Side-chain chemistry of a minibinder against a Streptomyces DUF6461 protein

A surface that mixes exposed nonpolar groups with acids and bases poses a chemical problem: a binder must cover the nonpolar parts while compensating any polar group it takes away from water. The site on the DUF6461 domain-containing protein from Streptomyces was such a surface, with phenylalanine, valine and isoleucine lying among aspartates, arginines and lysine. The binder was a helical protein of 65 residues. All structures and outcomes described here were computed, and none was measured.

Target sequence: MINDGLQWLPEVFPLGFTVTFARALAIDDMVTRMGGDPSSLSPLTRVHAEKLELENRDAGPVVRFGEANNWAFAVESWGAVGSRSDVICRVSISTEAVAATVTASATKSLTYAKNGEIFCRFDADVPQFRKGTHSDVLLPHMERAGLMSLETEDVNTRLAMLAVAEAAFDLTLPRNLVARGELVGTRLAG

Starting binder sequence: MTREEEIEALLEELIYVAINGDKYDPEVRKAIPDIMFELTDLVDDDDFDDLINFYRGIYIYLKYN

Here is the predicted structure of the unmutated complex.
Amino acid sequence: MINDGLQWLPEVFPLGFTVTFARALAIDDMVTRMGGDPSSLSPLTRVHAEKLELENRDAGPVVRFGEANNWAFAVESWGAVGSRSDVICRVSISTEAVAATVTASATKSLTYAKNGEIFCRFDADVPQFRKGTHSDVLLPHMERAGLMSLETEDVNTRLAMLAVAEAAFDLTLPRNLVARGELVGTRLAG
Amino acid sequence: MTREEEIEALLEELIYVAINGDKYDPEVRKAIPDIMFELTDLVDDDDFDDLINFYRGIYIYLKYN
Repeated sequence: MINDGLQWLPEVFPLGFTVTFARALAIDDMVTRMGGDPSSLSPLTRVHAEKLELENRDAGPVVRFGEANNWAFAVESWGAVGSRSDVICRVSISTEAVAATVTASATKSLTYAKNGEIFCRFDADVPQFRKGTHSDVLLPHMERAGLMSLETEDVNTRLAMLAVAEAAFDLTLPRNLVARGELVGTRLAG
Repeated sequence: MTREEEIEALLEELIYVAINGDKYDPEVRKAIPDIMFELTDLVDDDDFDDLINFYRGIYIYLKYN
């Protein structure tokens, strides 16, 4: 399988995204942990899911799910459900979870949780303000990605943050499937 | 002082330093991140993104003013 990585995400989701990963988790379990109903899953393209969400924004976000490289994943076009502390902690029970959020306004957040506990959370533009019980756990990857030398340089921090996730966790998303294909999805009632 | 009261006090100090401090003064440039480190430890996980976005506004203000 071609390893697309994650750094294509800003091209497909120019107005922002959240992607959430859980190691070795069944898709239905991930849906449940994120507050959805697995029996409501239906195949959705990215465009269809986005249209459904915009048609009724008060009903909650429409999220699509899949699996790649032994990680279950969830993709949100404008939401940030997967990066909420209660959600990612719940997703991470008995496993590891990673969420990357980019908003149109400014947020570039990466969160790593393990077994119900946030190990590290940081924003790529100000990575020195790390939070978590193991807040330095990603530091070697952050240094290699250039995030820790941002004072005087024009680093594309969205791409560097995604490179941290790729390097630390071997994460990937199948670009053609996510961008143009169908993934099972459902509205999260919240 | 409760944790919430301590957070509020630090936010007020951060605002005061950002508005009234000389951004080219090394002491002001150090004080802002020092206050932010304290705030980062104190805030709830769910308030972290809001804290960072608040700091981002200060950073942009100081950069261009």

The binder met the target with its second and third helices and the loop between them. Each mutant was made from the best design so far, called the baseline, and compared with it.

The first mutant carried methionine in place of Ile52, a third-helix residue that lay against the target's Asp123, Val126 and Phe129. It ranked higher and became the baseline. Met52 kept the same partners, while the binder gained a hydrogen bond from its Asp41 backbone to target Lys131 and a contact from its Asp49 to target Thr107. Binder Arg56 lost its contact with target Ala106. The flexible, unbranched methionine may have let the helices settle more comfortably on the site.

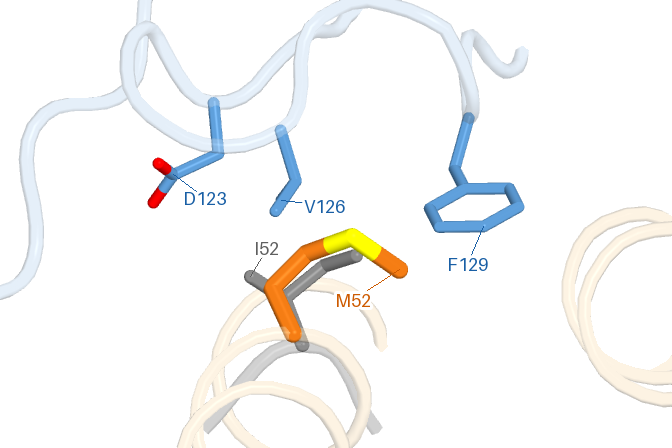
Methionine (orange) in place of binder Ile52 (gray), with target Asp123, Val126 and Phe129 in blue. Throughout, dashed lines are the polar contacts of just the one model drawn; the description keeps to bonds found in a majority of the models.

One turn along that helix, methionine was put in place of Arg56, which formed salt bridges with the target's Asp123 and Asp125. The predicted effect was strongly negative, and arginine was retained. The mutant could not be placed on the target with confidence, so its contacts were unknown. Methionine is long but uncharged, and it probably left the neighboring carboxylates without a partner.

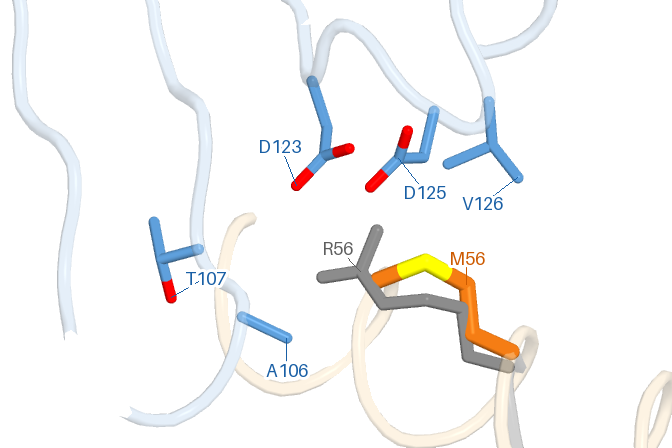
Methionine in place of binder Arg56, near target Ala106, Asp123 and Asp125.

A double mutant had phenylalanine in place of Met36 and tyrosine in place of Phe48. From the second helix, Met36 touched target Phe129; from the third, Phe48 rested among target Arg121, Phe122, Phe129 and Lys131. This mutant ranked far lower and was set aside. It gave no reliable model of the complex. Enlarging both side chains around the same target ring may have crowded it, but neither mutation could be blamed individually.

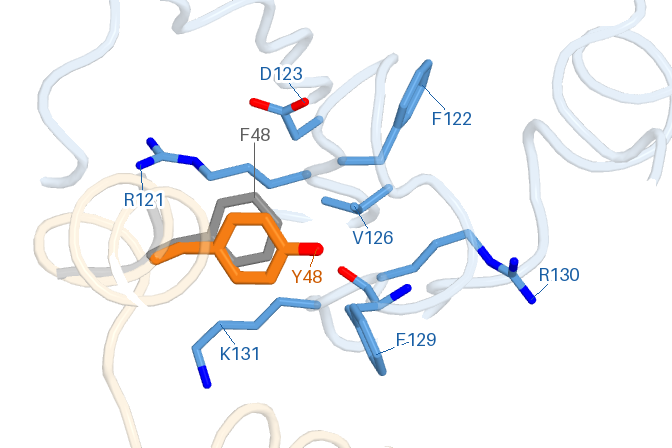
Tyrosine in place of binder Phe48, overlaid on the baseline pose beside target Arg121, Phe122, Phe129 and Lys131.

Threonine was next tried in place of Asp46, near the start of the third helix. The aspartate hydrogen-bonded to the side chain and backbone of target Ser85, although it lay close to the like charge of target Asp86. The mutant ranked lower, so Asp46 stayed. Thr46 made no consistent contact. Binder Asp45 took up a hydrogen bond to target Ser85 but left target Ile118, and some packing on the target's Phe129 and Lys131 also disappeared. The original hydrogen bonds were apparently worth more than relief from charge repulsion.

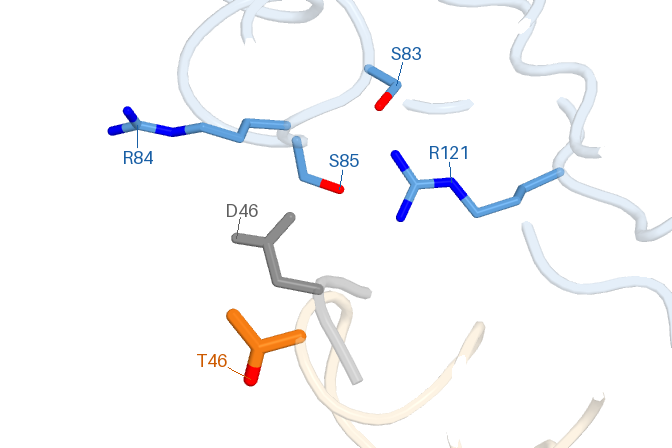
Threonine in place of binder Asp46, with target Ser83, Arg84, Ser85 and Arg121.

Tyrosine in place of Phe48 was then combined with arginine in place of Tyr59. Phe48 still lay among the target's Arg121, Phe122, Phe129 and Lys131, whereas Tyr59, farther along the third helix, had no lasting partner. The predicted effect was positive, and both mutations entered the baseline. Tyr48 fitted against target Arg121, Phe122, Asp123 and Lys131 and hydrogen-bonded to the backbone of target Asp123 and Phe129. Arg59 only grazed target Asp125 and Val126, and binder Arg56 regained target Ala106. A hydroxyl that satisfies backbone groups was a plausible source of the gain, though added positive charge near the target's acids could also have helped. The result suggested that the earlier trouble had come from binder Phe36, alone or together with the tyrosine.

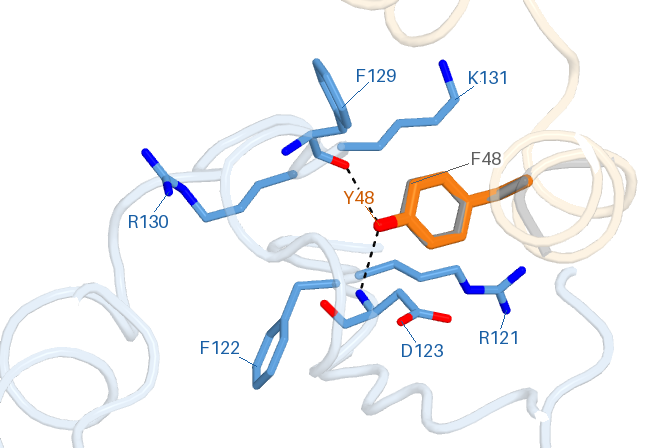
Tyrosine in place of binder Phe48, among target Arg121, Phe122, Asp123, Phe129 and Lys131.

In the binder's connecting loop, alanine was put in place of Asp44, which only brushed target Lys131. The ranking was essentially unchanged, and the baseline stood. Ala44 made the same marginal contact, suggesting that the carboxylate had contributed little despite the nearby lysine.

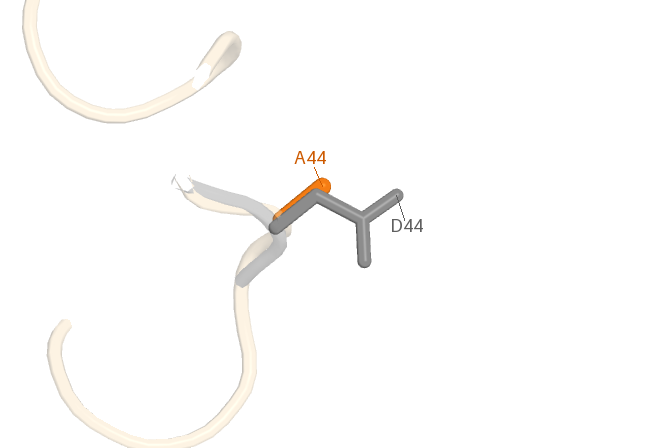
Alanine in place of binder Asp44, with no target residue near enough to be drawn.

The next mutant had valine in place of Pro33, a second-helix residue resting on target Phe129. Its predicted effect was neutral, and proline was kept. Valine rested on the same ring, so one compact nonpolar side chain seemed to serve as well as the other.

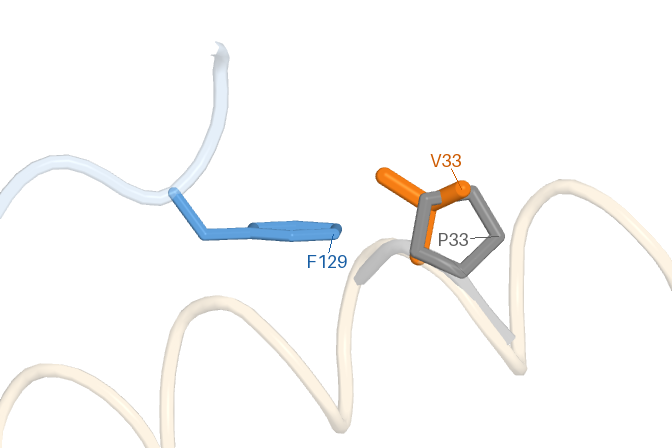
Valine in place of binder Pro33, beside target Phe129.

Alanine in place of Pro33 altered that same contact with target Phe129. This mutant ranked about level with the baseline and was not adopted. The short methyl group scarcely reached the ring, which implied that packing from this position mattered little.

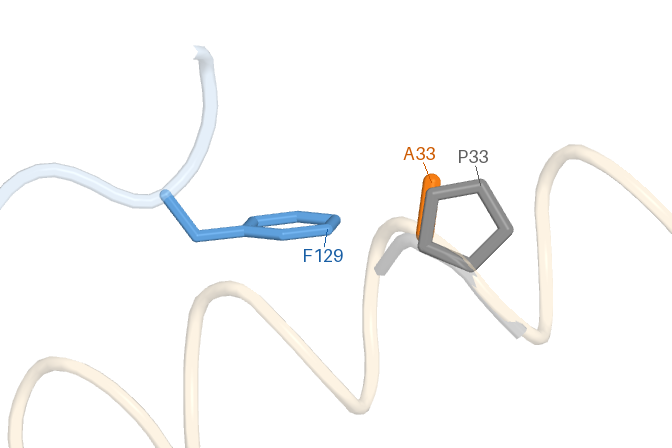
Alanine in place of binder Pro33, beside target Phe129.

Adjacent third-helix residues were then changed together, with valine in place of Tyr55 and lysine in place of Arg56. Tyr55 covered target Val126 and Phe129, while Arg56 touched target Ala106 and paired with target Asp123 and Asp125. The predicted effect was negative, and neither mutation was kept. Lys56 preserved the salt bridges and hydrogen-bonded to the target's Ala106 backbone. Val55 reached only target Phe129, leaving target Val126 to binder Lys56 and Arg59, and binder Tyr48 no longer pressed on target Asp123. The cost may have come from the missing aromatic ring, the different geometry of lysine, or both.

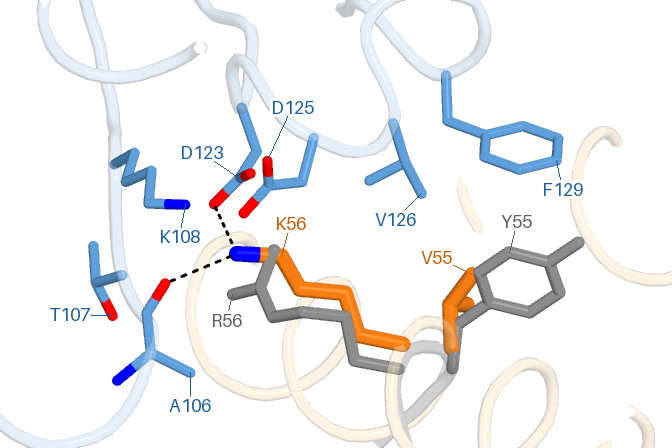
Valine in place of binder Tyr55 and lysine in place of binder Arg56, with target Ala106, Asp123, Asp125, Val126 and Phe129.

Asparagine in place of Arg56 changed the partner of target Ala106, Asp123 and Asp125 without any accompanying mutation. The mutant ranked lower and was dropped. Asn56 only skimmed target Asp123, Asp125 and Val126, and the binder's Asp41 backbone lost its hydrogen bond to target Lys131. A short, neutral amide apparently could not replace a long, charged side chain, in keeping with the result for methionine here.

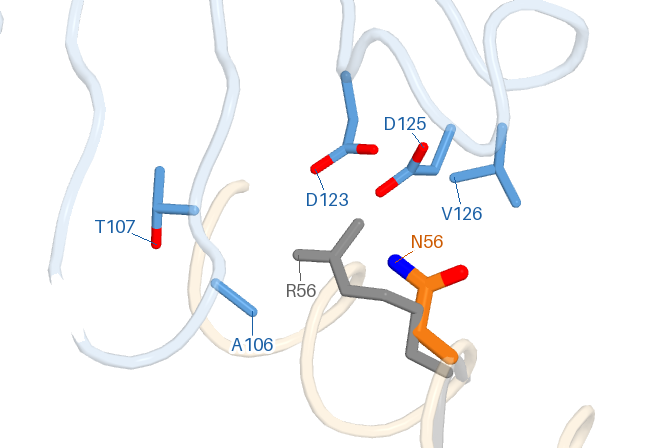
Asparagine in place of binder Arg56, near target Asp123, Asp125 and Val126.

On the second helix, lysine was tried in place of Phe37, which leaned on target Phe129. The ranking hardly moved, and the baseline remained. Lys37 made only glancing contact with the ring. Perhaps the binder's Met36, Met52 and Tyr55 already covered it well enough.

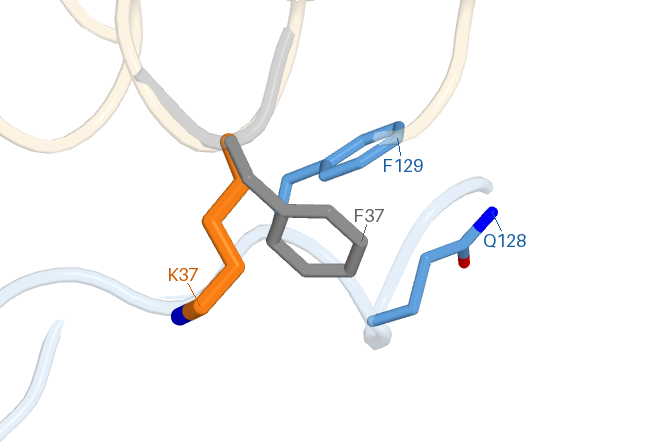
Lysine in place of binder Phe37, with target Gln128 and Phe129.

At the start of the third helix, phenylalanine was put in place of Asp45, which touched target Ile118 and hydrogen-bonded through its own backbone to target Arg121. This mutant ranked higher and was carried forward as the baseline. The hydrogen bond was gone, but Phe45 spread across the target's Ile118, Arg121, Lys131 and Gly132. Arginine and lysine have long hydrocarbon stems beneath their charged tips, and these probably joined the isoleucine in forming a surface suited to a ring.

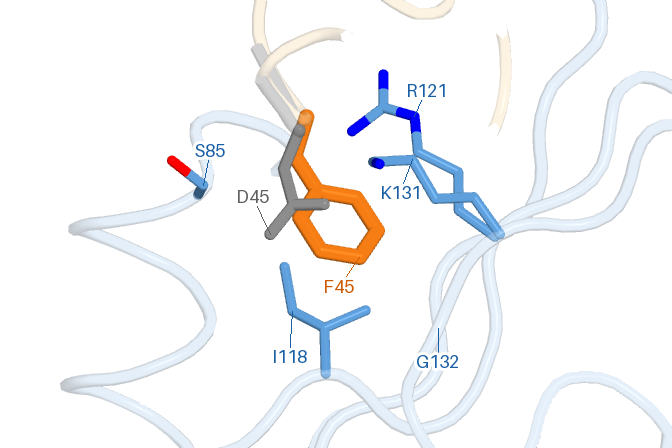
Phenylalanine in place of binder Asp45, with target Ile118, Arg121, Lys131 and Gly132.

Serine was then tried in place of Phe45, with its contacts to target Ile118, Arg121, Lys131 and Gly132. The predicted effect was negative, so phenylalanine stayed. Ser45 traded that packing for a hydrogen bond to target Ser85, and binder Asp49 came close to the like charge of target Asp123. With both aspartate and serine ranking below phenylalanine, broad nonpolar contact was the likely advantage at this position.

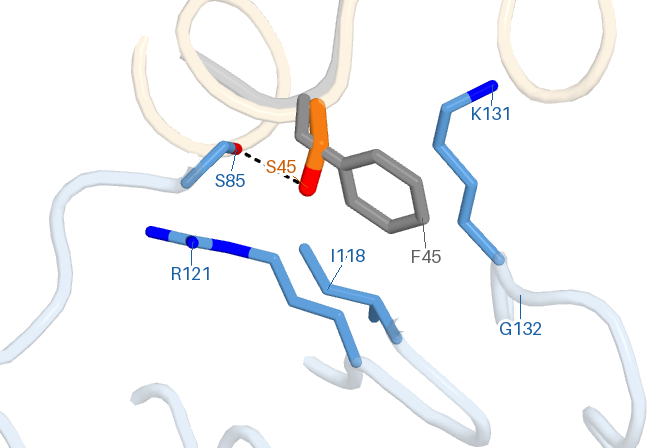
Serine in place of binder Phe45, with target Ser85, Ile118, Arg121, Lys131 and Gly132.

Another mutant combined threonine in place of Asp41 with glutamate in place of Asp49. On the second helix, the Asp41 backbone hydrogen-bonded to target Lys131. On the third, Asp49 touched target Thr107, hydrogen-bonded to target Ser109 and formed a salt bridge with target Arg121. The pair ranked lower and was discarded. Thr41 preserved the backbone bond. Glu49 still met target Thr107 and Ser109, but it lost the salt bridge and approached target Asp123. The extra methylene group probably carried the charge to a less favorable spot, although a cost from Thr41 could not be excluded.

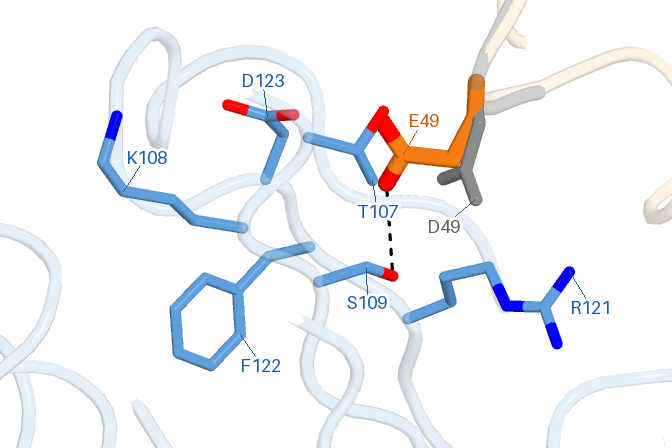
Glutamate in place of binder Asp49, with target Thr107, Ser109, Arg121 and Asp123.

Phenylalanine in place of Tyr48 was paired with serine in place of Arg56. Tyr48 hydrogen-bonded to the target backbone at Asp123 and Phe129, while Arg56 did so at Ala106 and formed salt bridges with target Asp123 and Asp125. Together the mutations had a negative predicted effect, and the baseline held. Phe48 still lay among target Arg121, Phe122, Phe129 and Lys131 but lacked the hydrogen bonds, and Ser56 made only faint contact with target Val126. The earlier results suggested that losing arginine could explain the decline by itself, so the separate value of the tyrosine hydroxyl remained uncertain.

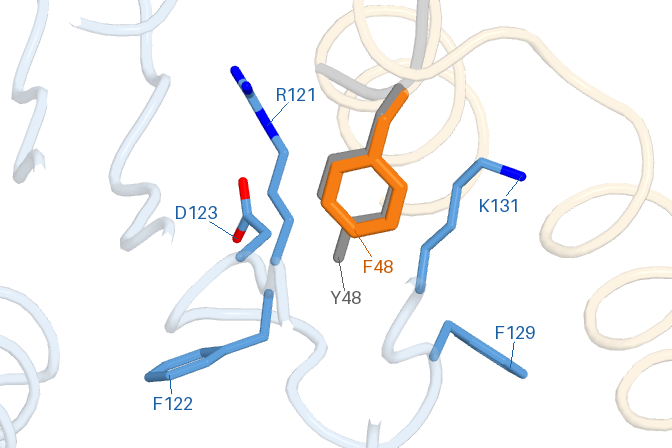
Phenylalanine in place of binder Tyr48, among target Arg121, Phe122, Asp123, Phe129 and Lys131.

The best design overall carried phenylalanine in place of Asp45, tyrosine in place of Phe48, methionine in place of Ile52 and arginine in place of Tyr59. It ranked far higher than the start, and its interface was predicted with confidence.

Final binder sequence: MTREEEIEALLEELIYVAINGDKYDPEVRKAIPDIMFELTDLVDFDDYDDLMNFYRGIRIYLKYN

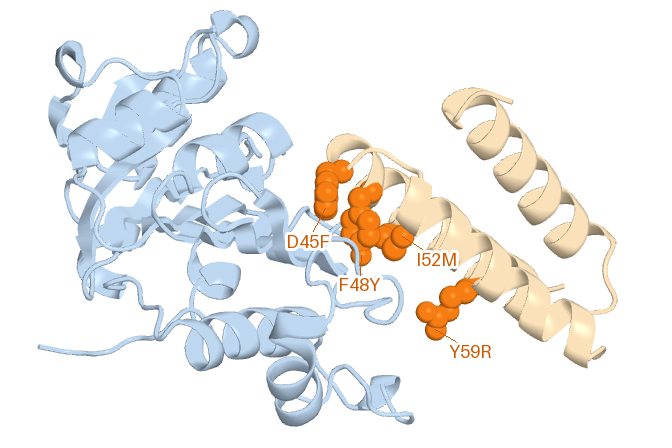
The final complex, with the target in pale blue, the binder in pale orange and the side chains that differ from the start as orange spheres.

The predictions favored an interface carried mainly by the binder's third helix. For packing, they preferred phenylalanine at position 45 against target Ile118 and its neighbors, and methionine at 52 over target Val126 and Phe129. Tyrosines at 48 and 55 and arginine at 59 were supported only by double mutants. For polar contacts, they favored aspartate at 46 facing target Ser85, probably aspartate at 49 facing target Arg121, and most clearly arginine at 56 facing target Asp123 and Asp125. The binder's second helix and loop added cover for target Phe129 and backbone hydrogen bonds to target Lys131, with binder positions 33, 37 and 44 tolerating the changes tried. The predictions argued against a neutral residue at binder position 56, a small polar one at 45 and threonine at 46, and more tentatively against a longer acid at 49 or a bulky ring at 36.